The nanobody described here covers a helical surface of the molecular chaperone Skp from Halothiobacillus, where glutamines and charged residues lie among hydrophobic side chains. All structures and binding outcomes below come from computation, not from measurement.

Target sequence: MSLLVLLFAFVGQASAGSVKVGYVNSVALMEQAPQADMAKQALEQEFSPREQEINDLQQQVQGLQNKLDKDGASMSDAERTKLHQQIDQKMLRIQQKQNDFQDDLNLKKSEALGKLQQTVLQAIKEVAAKNGYELVVSDGVVYAAPTVNITNLVAERLKEMVKAKK

Starting nanobody: QVQLQESGGGLVQPGGSLRLSCAASGSIADLNNIGWYRQDPGKGRELVALILSSGGTLYAGSVKGRFTISRDNAKNTVYLEMSSLKPEDTAVYYCNAMKRLGSVSFENFWGQGTQVTVSS

In silico complex, binder last:
Amino acid sequence: MSLLVLLFAFVGQASAGSVKVGYVNSVALMEQAPQADMAKQALEQEFSPREQEINDLQQQVQGLQNKLDKDGASMSDAERTKLHQQIDQKMLRIQQKQNDFQDDLNLKKSEALGKLQQTVLQAIKEVAAKNGYELVVSDGVVYAAPTVNITNLVAERLKEMVKAKK
Amino acid sequence: QVQLQESGGGLVQPGGSLRLSCAASGSIADLNNIGWYRQDPGKGRELVALILSSGGTLYAGSVKGRFTISRDNAKNTVYLEMSSLKPEDTAVYYCNAMKRLGSVSFENFWGQGTQVTVSS
Repeated sequence: MSLLVLLFAFVGQASAGSVKVGYVNSVALMEQAPQADMAKQALEQEFSPREQEINDLQQQVQGLQNKLDKDGASMSDAERTKLHQQIDQKMLRIQQKQNDFQDDLNLKKSEALGKLQQTVLQAIKEVAAKNGYELVVSDGVVYAAPTVNITNLVAERLKEMVKAKK
Repeated sequence: QVQLQESGGGLVQPGGSLRLSCAASGSIADLNNIGWYRQDPGKGRELVALILSSGGTLYAGSVKGRFTISRDNAKNTVYLEMSSLKPEDTAVYYCNAMKRLGSVSFENFWGQGTQVTVSS
């Protein structure tokens, strides 16, 4: 349930002067970043055809079962045995493809989350460097005044990063 | 989170019958796929029967005509009626359910399993 904790160490170049501190709502950034939408779309493009393949196999098995139900009593023993074997083979393929689908999706979602976290961190670092923030905090903040809240500034940087890559 | 608990396994002679139950801790009305799997020691799980989101049922060829999968949404329970049992049906039987939360988001739930032994 805990979200990504972003910790920034205070850099020792700040001596007697004020330290400029920013706040980000990192949950909001992760949820609403255009990179999150792009990752979701890429996952859908990869996995939608694989889901359809599984559905097609399920329909094939149902067709074979219907043939057994309609014609099974008039089939030879050899024909019935062959049809049962075809059903068994396709049921095994359905199970294998469902397991592979789930494993691959979990891996790809974990990878996409990691990339998103790195992209958000990079955007925070760039905004902080440009605007002179020396510390940016996120989790465990009870209160932050609007003047230290740089969430929207980082969100705009994330949008710029998408356009720059095109 | 849905939790699944199987029951109804036991020792039975060849030709006998058993009814397995899978009780869910929450609603099963909106689950996408509900199924029974079985596993011999040292082997992978075999898909035995499946209720599709469309309501259709699929069966492994080795159990077609002998096993019936069904669900009772009011009782949040899934059943596997097993008849004409053979020694080859000896296995641990697992209930499984899957719930789609979004286009690329799923929850997958497994029970702890119930032993079925068919001995001559």

Numbering is sequential along each chain, not by antibody convention. Each candidate mutates the working design, the best nanobody so far, and is compared with it.

## Candidate 1

What do L50S, L52D and Y59N in CDR2 do alongside V104W in CDR3?

Predicted binding is much weaker, and no reliable complex emerges. In the starting nanobody, Leu50 grazes Skp, Leu52 rests on Skp's Gln58, Tyr59's backbone bonds to Gln65, and Val104 meets Leu43 and Glu44. Lost hydrophobic packing or tryptophan's bulk could be responsible.

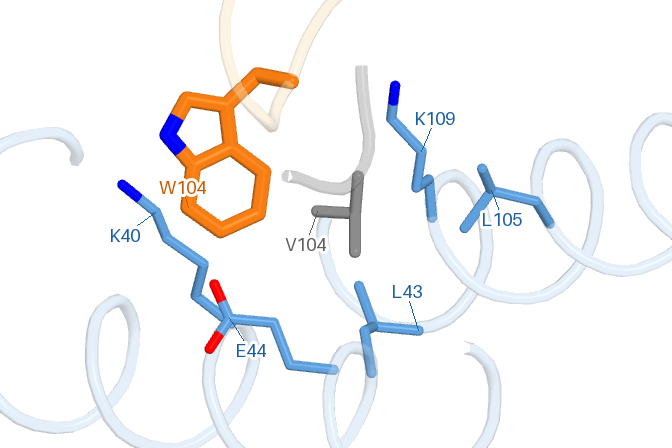
V104W overlaid on the earlier pose near Skp's Leu43, Glu44 and Lys109, with the old side chain gray, the new orange and target residues blue. Only one of the repeated predictions is pictured each time, with dashes for its possible hydrogen bonds; the text counts only contacts that most of the models share.

## Candidate 2

How does L52Y in CDR2 fare with N108R in CDR3?

Predicted affinity decreases sharply, leaving the pose uncertain. Tyrosine may crowd the spot where Leu52 lies against Skp's Gln58, but arginine also adds length and charge where Asn108 only brushes Gln102.

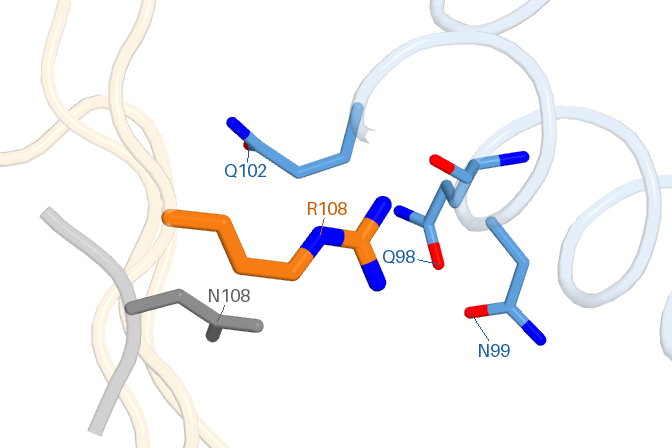
N108R near Skp's Gln98, Asn99 and Gln102.

## Candidate 3

What comes of S54N alone, in CDR2?

Predicted affinity is higher, so this becomes the working design. Ser54 has no steady partner, whereas asparagine just reaches Skp's Gln62. An amide plausibly suits that polar neighbor, though so faint a contact hardly explains the gain.

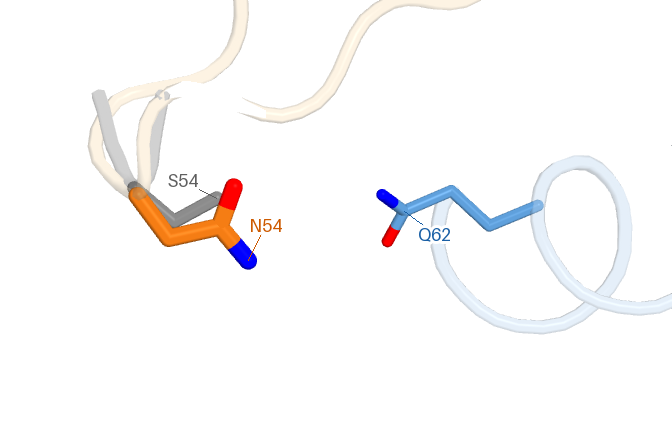
S54N beside Skp's Gln62.

## Candidate 4

What happens with L50Y, also in CDR2?

The mutation is predicted to diminish binding. Like leucine, tyrosine only skims Skp's Gln58 and Gln98. Elsewhere, the nanobody's Met98, Arg100 and Val104 gain contacts, while Thr57 loses its backbone bond to Skp's Gln65 and Ser103 leaves Glu44. The ring may shift the fit unfavorably.

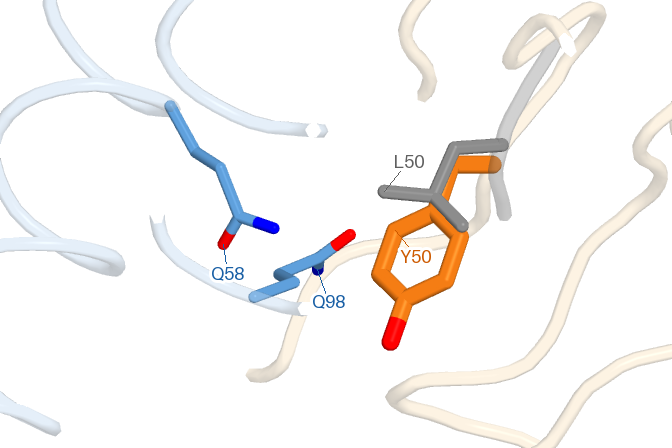
L50Y near Skp's Gln58 and Gln98.

## Candidate 5

How do the CDR2 mutations L52H and T57S perform together?

Predicted affinity is far lower, with no dependable pose. Leu52 now packs against Skp's Gln58 and Gln62, and a polar ring may substitute poorly. Serine could in principle keep Thr57's backbone bond to Gln65, but the two effects cannot be separated.

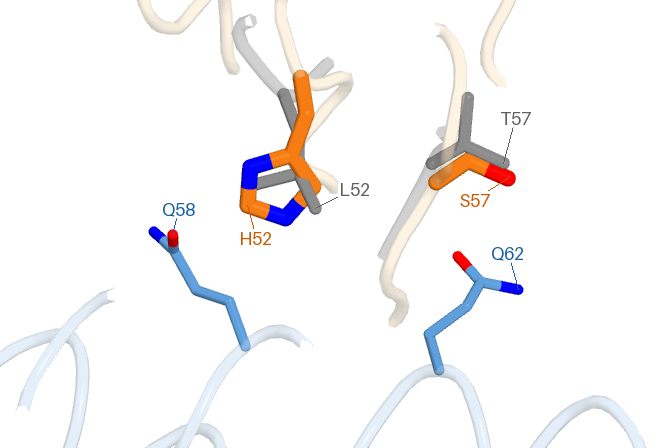
L52H and T57S with Skp's Gln58 and Gln62.

## Candidate 6

What if L52V in CDR2 accompanies V104L in CDR3?

Predicted binding is weaker. The shorter Val52 keeps Skp's Gln58 but loses Gln62, while Leu104 meets Leu43 and Glu44 just as valine does. The nanobody's Ser103 also stops packing on Glu44, so contact seems to be lost without compensation.

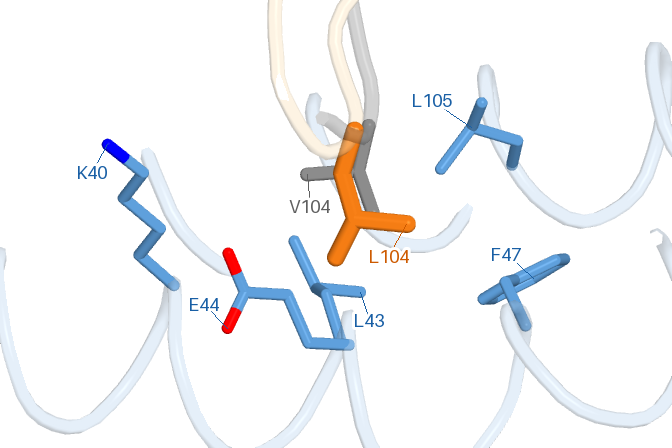
V104L near Skp's Leu43, Glu44 and Phe47.

## Candidate 7

What is the effect of L58Q in CDR2?

This single mutation is predicted to diminish binding greatly, and the complex is no longer modelled reliably. The nanobody's Leu58 nestles among Skp's Gln58, Val61, Gln62 and Met91. A polar amide probably makes a poor partner for the valine and methionine.

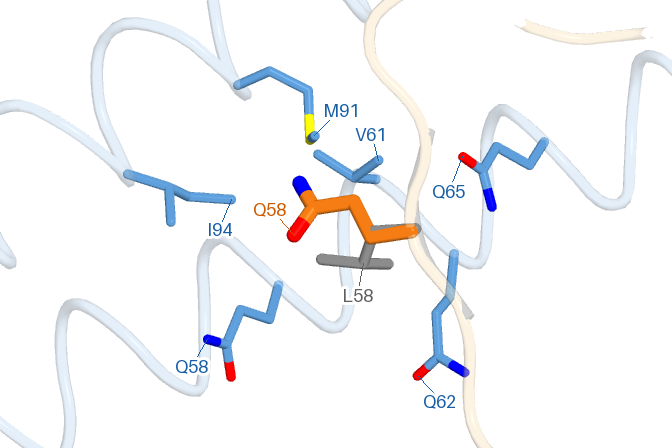
L58Q overlaid on the earlier pose among Skp's Gln58, Val61, Gln62 and Met91.

## Candidate 8

What follows from N33R, L58F, R100F and S103Y, spread across all three CDRs?

Predicted affinity decreases steeply, with no trustworthy pose. Arginine replaces Asn33, which grazes Skp's Gln58. Aromatic rings replace Leu58 at Val61 and Met91, Arg100 in its salt bridge with Glu51, and Ser103 in its hydrogen bond with Glu44. Crowding and lost polar pairings could both contribute.

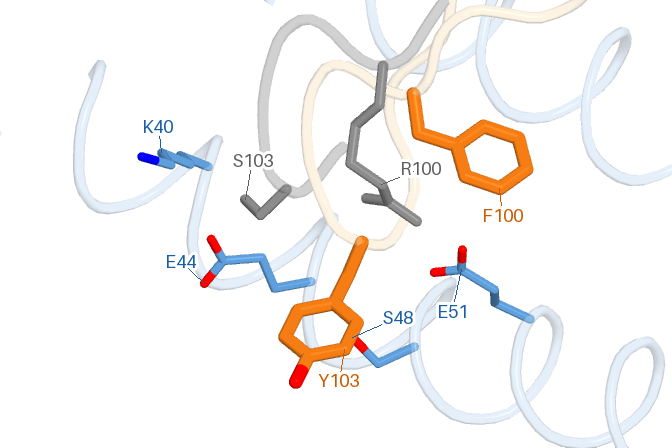
S103Y and R100F overlaid on the earlier pose near Skp's Glu44 and Glu51.

## Candidate 9

Where does L58I in CDR2, with F106Y in CDR3, leave the design?

Predicted affinity is essentially unchanged, and the working design stays. Isoleucine keeps leucine's partners and adds Skp's Gln65, suggesting that another aliphatic side chain fits. Tyr106 retains Skp's Leu105 but loses Phe106's contact with Phe101. A gain and a loss may cancel.

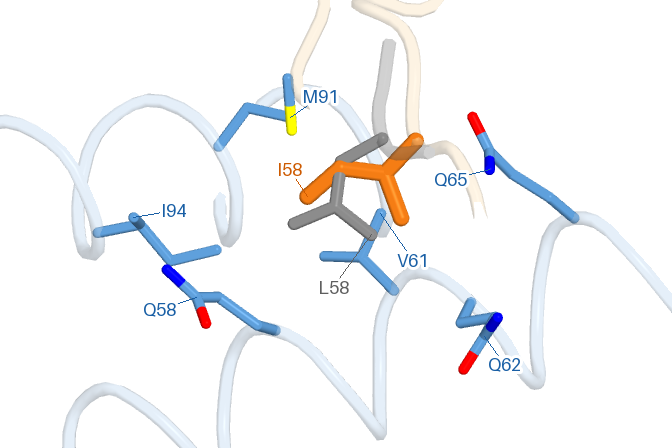
L58I among Skp's Val61, Gln62, Gln65 and Met91.

## Candidate 10

What does R100F in CDR3 do by itself?

Predicted affinity is lower. The salt bridge to Skp's Glu51 gives way to packing on Glu51 and Phe101. The nanobody's Asn33, Met98 and Phe106 gain contacts, while Ser103 loses packing on Glu44. The charge pair appears to be worth more than these additions.

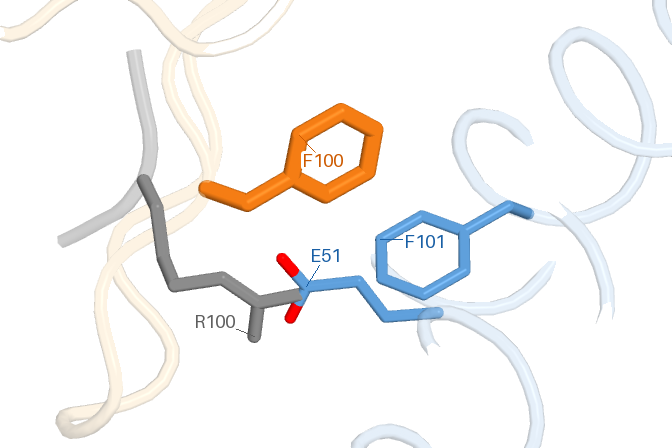
R100F with Skp's Glu51 and Phe101, the old nanobody overlaid on the new pose.

## Candidate 11

How does the design respond to N54L in CDR2?

Predicted binding is far weaker, and the pose becomes unreliable. Asn54 only brushes Skp's Gln62, so lost contact explains little. Since serine and asparagine both outperform leucine, this position may need a small polar residue, perhaps for the loop's shape.

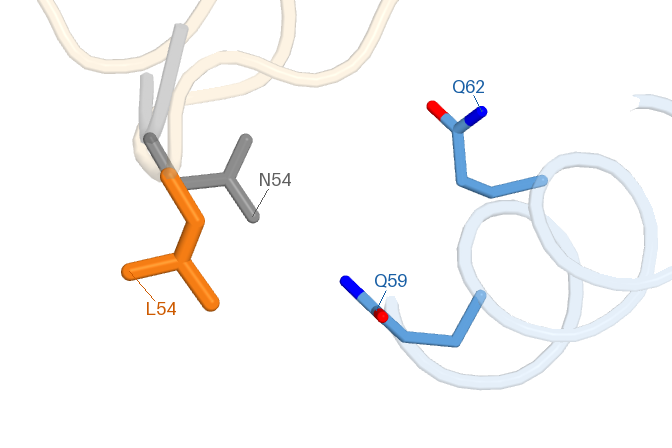
N54L near Skp's Gln59 and Gln62.

## Candidate 12

What about L58H in CDR2 together with M98I in CDR3?

Predicted affinity is much lower, and no convincing complex forms. The nanobody's Met98 scarcely reaches Skp's Gln102, whereas Leu58 sits against Val61 and Met91. Histidine's polarity is the likelier problem, echoing L58Q, although M98I may contribute.

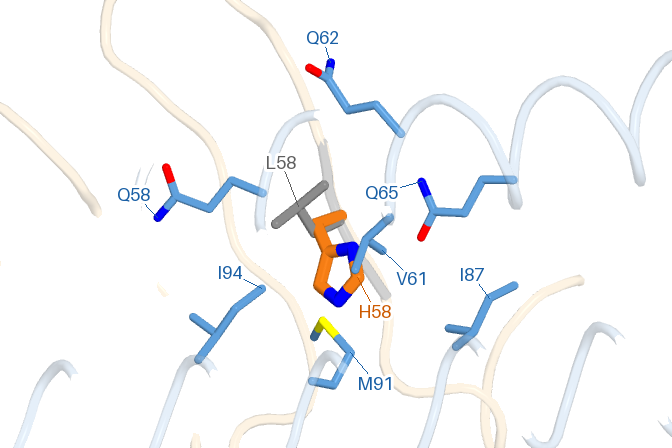
L58H overlaid on the earlier pose near Skp's Val61, Ile87, Met91 and Ile94.

## Candidate 13

What results from pairing L52F and G56P in CDR2?

The pair is predicted to diminish binding severely, leaving the pose in doubt. Phenylalanine brings another ring to Leu52's place against Skp's Gln58 and Gln62. Proline restricts the backbone at Gly56, which lightly touches Gln62. Either could distort the loop.

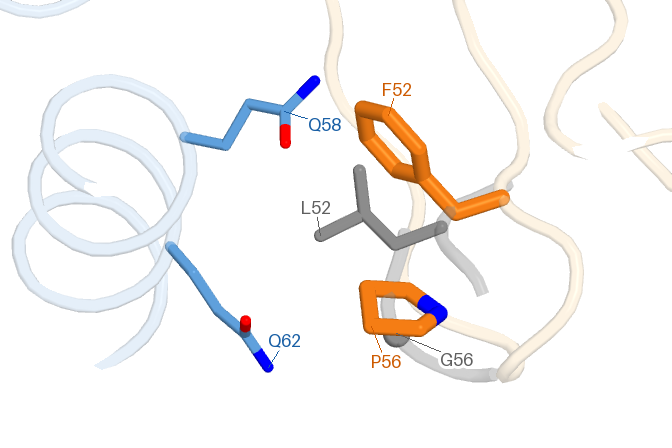
L52F and G56P beside Skp's Gln58 and Gln62.

## Candidate 14

How do the CDR3 neighbors V104L and S105D work together?

Predicted affinity increases, and both join the working design. Where Ser105 merely grazes Skp's Lys109, aspartate forms a salt bridge. Leu104 keeps Leu43 and Glu44, adds Phe47 and Leu105, and bonds to Lys109 through its backbone, though Ser103 loses packing on Glu44. Leu104 lacks these additions in candidate 6, so the salt bridge may help seat it.

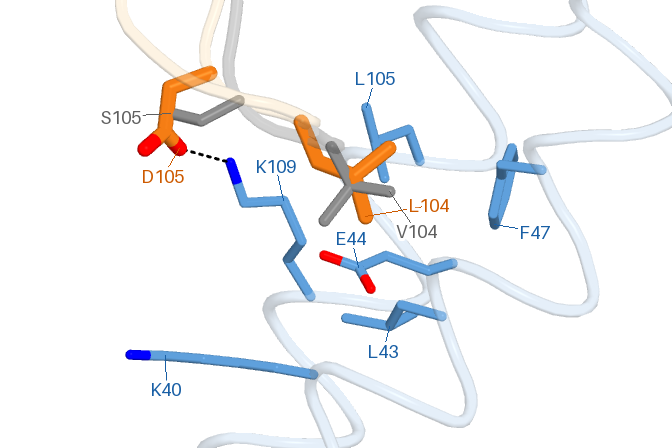
V104L and S105D with Skp's Leu43, Phe47, Leu105 and Lys109.

## Candidate 15

What happens when L31F and N32Y in CDR1 join L52V in CDR2 and K99L in CDR3?

Predicted binding is stronger, and all four are kept. Unlike Asn32, Tyr32 engages Skp, its ring and hydroxyl suiting it to pack on Glu51 and hydrogen-bond to Asn55. Val52 preserves leucine's contact with Gln58, while nanobody positions 31 and 99 still have no steady partner.

The nanobody's Asn33 gains hydrogen bonds to Skp's Gln58 and Gln98, and Met98 packs on Gln98, though Ser103 loses its bond to Glu44. Tyr32 is a plausible contributor, but no mutation is isolated.

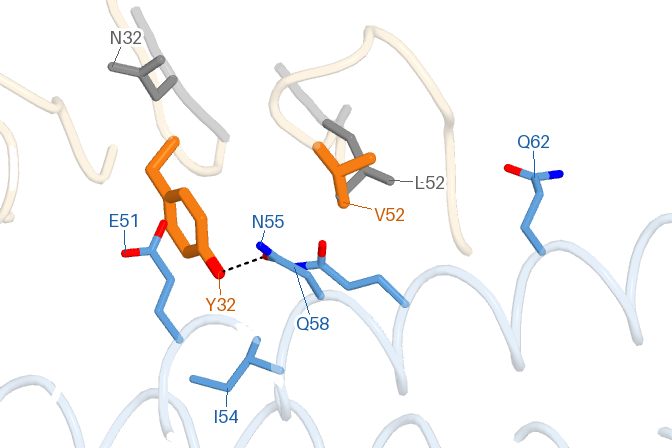
N32Y and L52V with Skp's Glu51, Asn55 and Gln58.

## What the predictions favor

Candidate 15 is the best design overall, with a confidently modelled interface and much higher predicted affinity than the start. It carries L31F, N32Y, L52V, S54N, K99L, V104L and S105D.

Final nanobody: QVQLQESGGGLVQPGGSLRLSCAASGSIADFYNIGWYRQDPGKGRELVALIVSNGGTLYAGSVKGRFTISRDNAKNTVYLEMSSLKPEDTAVYYCNAMLRLGSLDFENFWGQGTQVTVSS

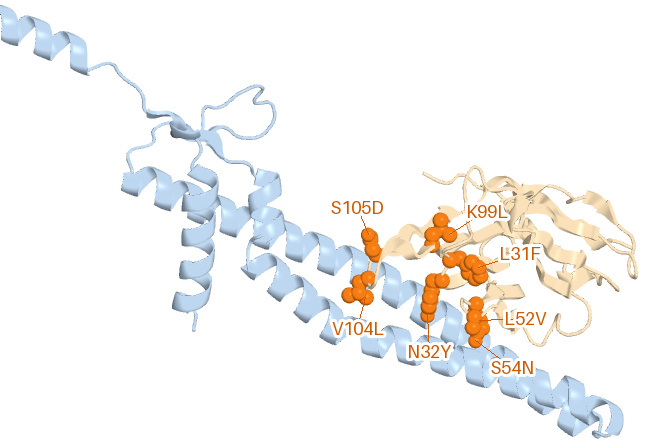
The final complex, with Skp pale blue, the nanobody pale orange and side chains that differ from the start as orange spheres.

The predictions favor aliphatic side chains in CDR2: leucine, or perhaps isoleucine, at position 58 against Skp's Val61 and Met91, and leucine or valine at 52 against Gln58. Position 54 does best with asparagine. In CDR3, Leu104 and Phe106 cover Skp's hydrophobic Leu43, Phe47, Phe101 and Leu105, while Arg100 and Asp105 complement the charges of Glu51 and Lys109. In CDR1, Tyr32 and Asn33 offer hydrogen bonds to Skp's amides.

The framework, never mutated here, also carries the interface. Tyr37, Arg45 and Leu47 meet Skp's Gln95, Gly61 bonds to His84 and Asp88, and Lys64 pairs with Asp69.

The predictions argue against glutamine at nanobody position 58, leucine at 54, tyrosine at 50 and trading Arg100's charge for a ring. Rings or aspartate at 52, and rings at 58, also look risky, though they appear only alongside other mutations.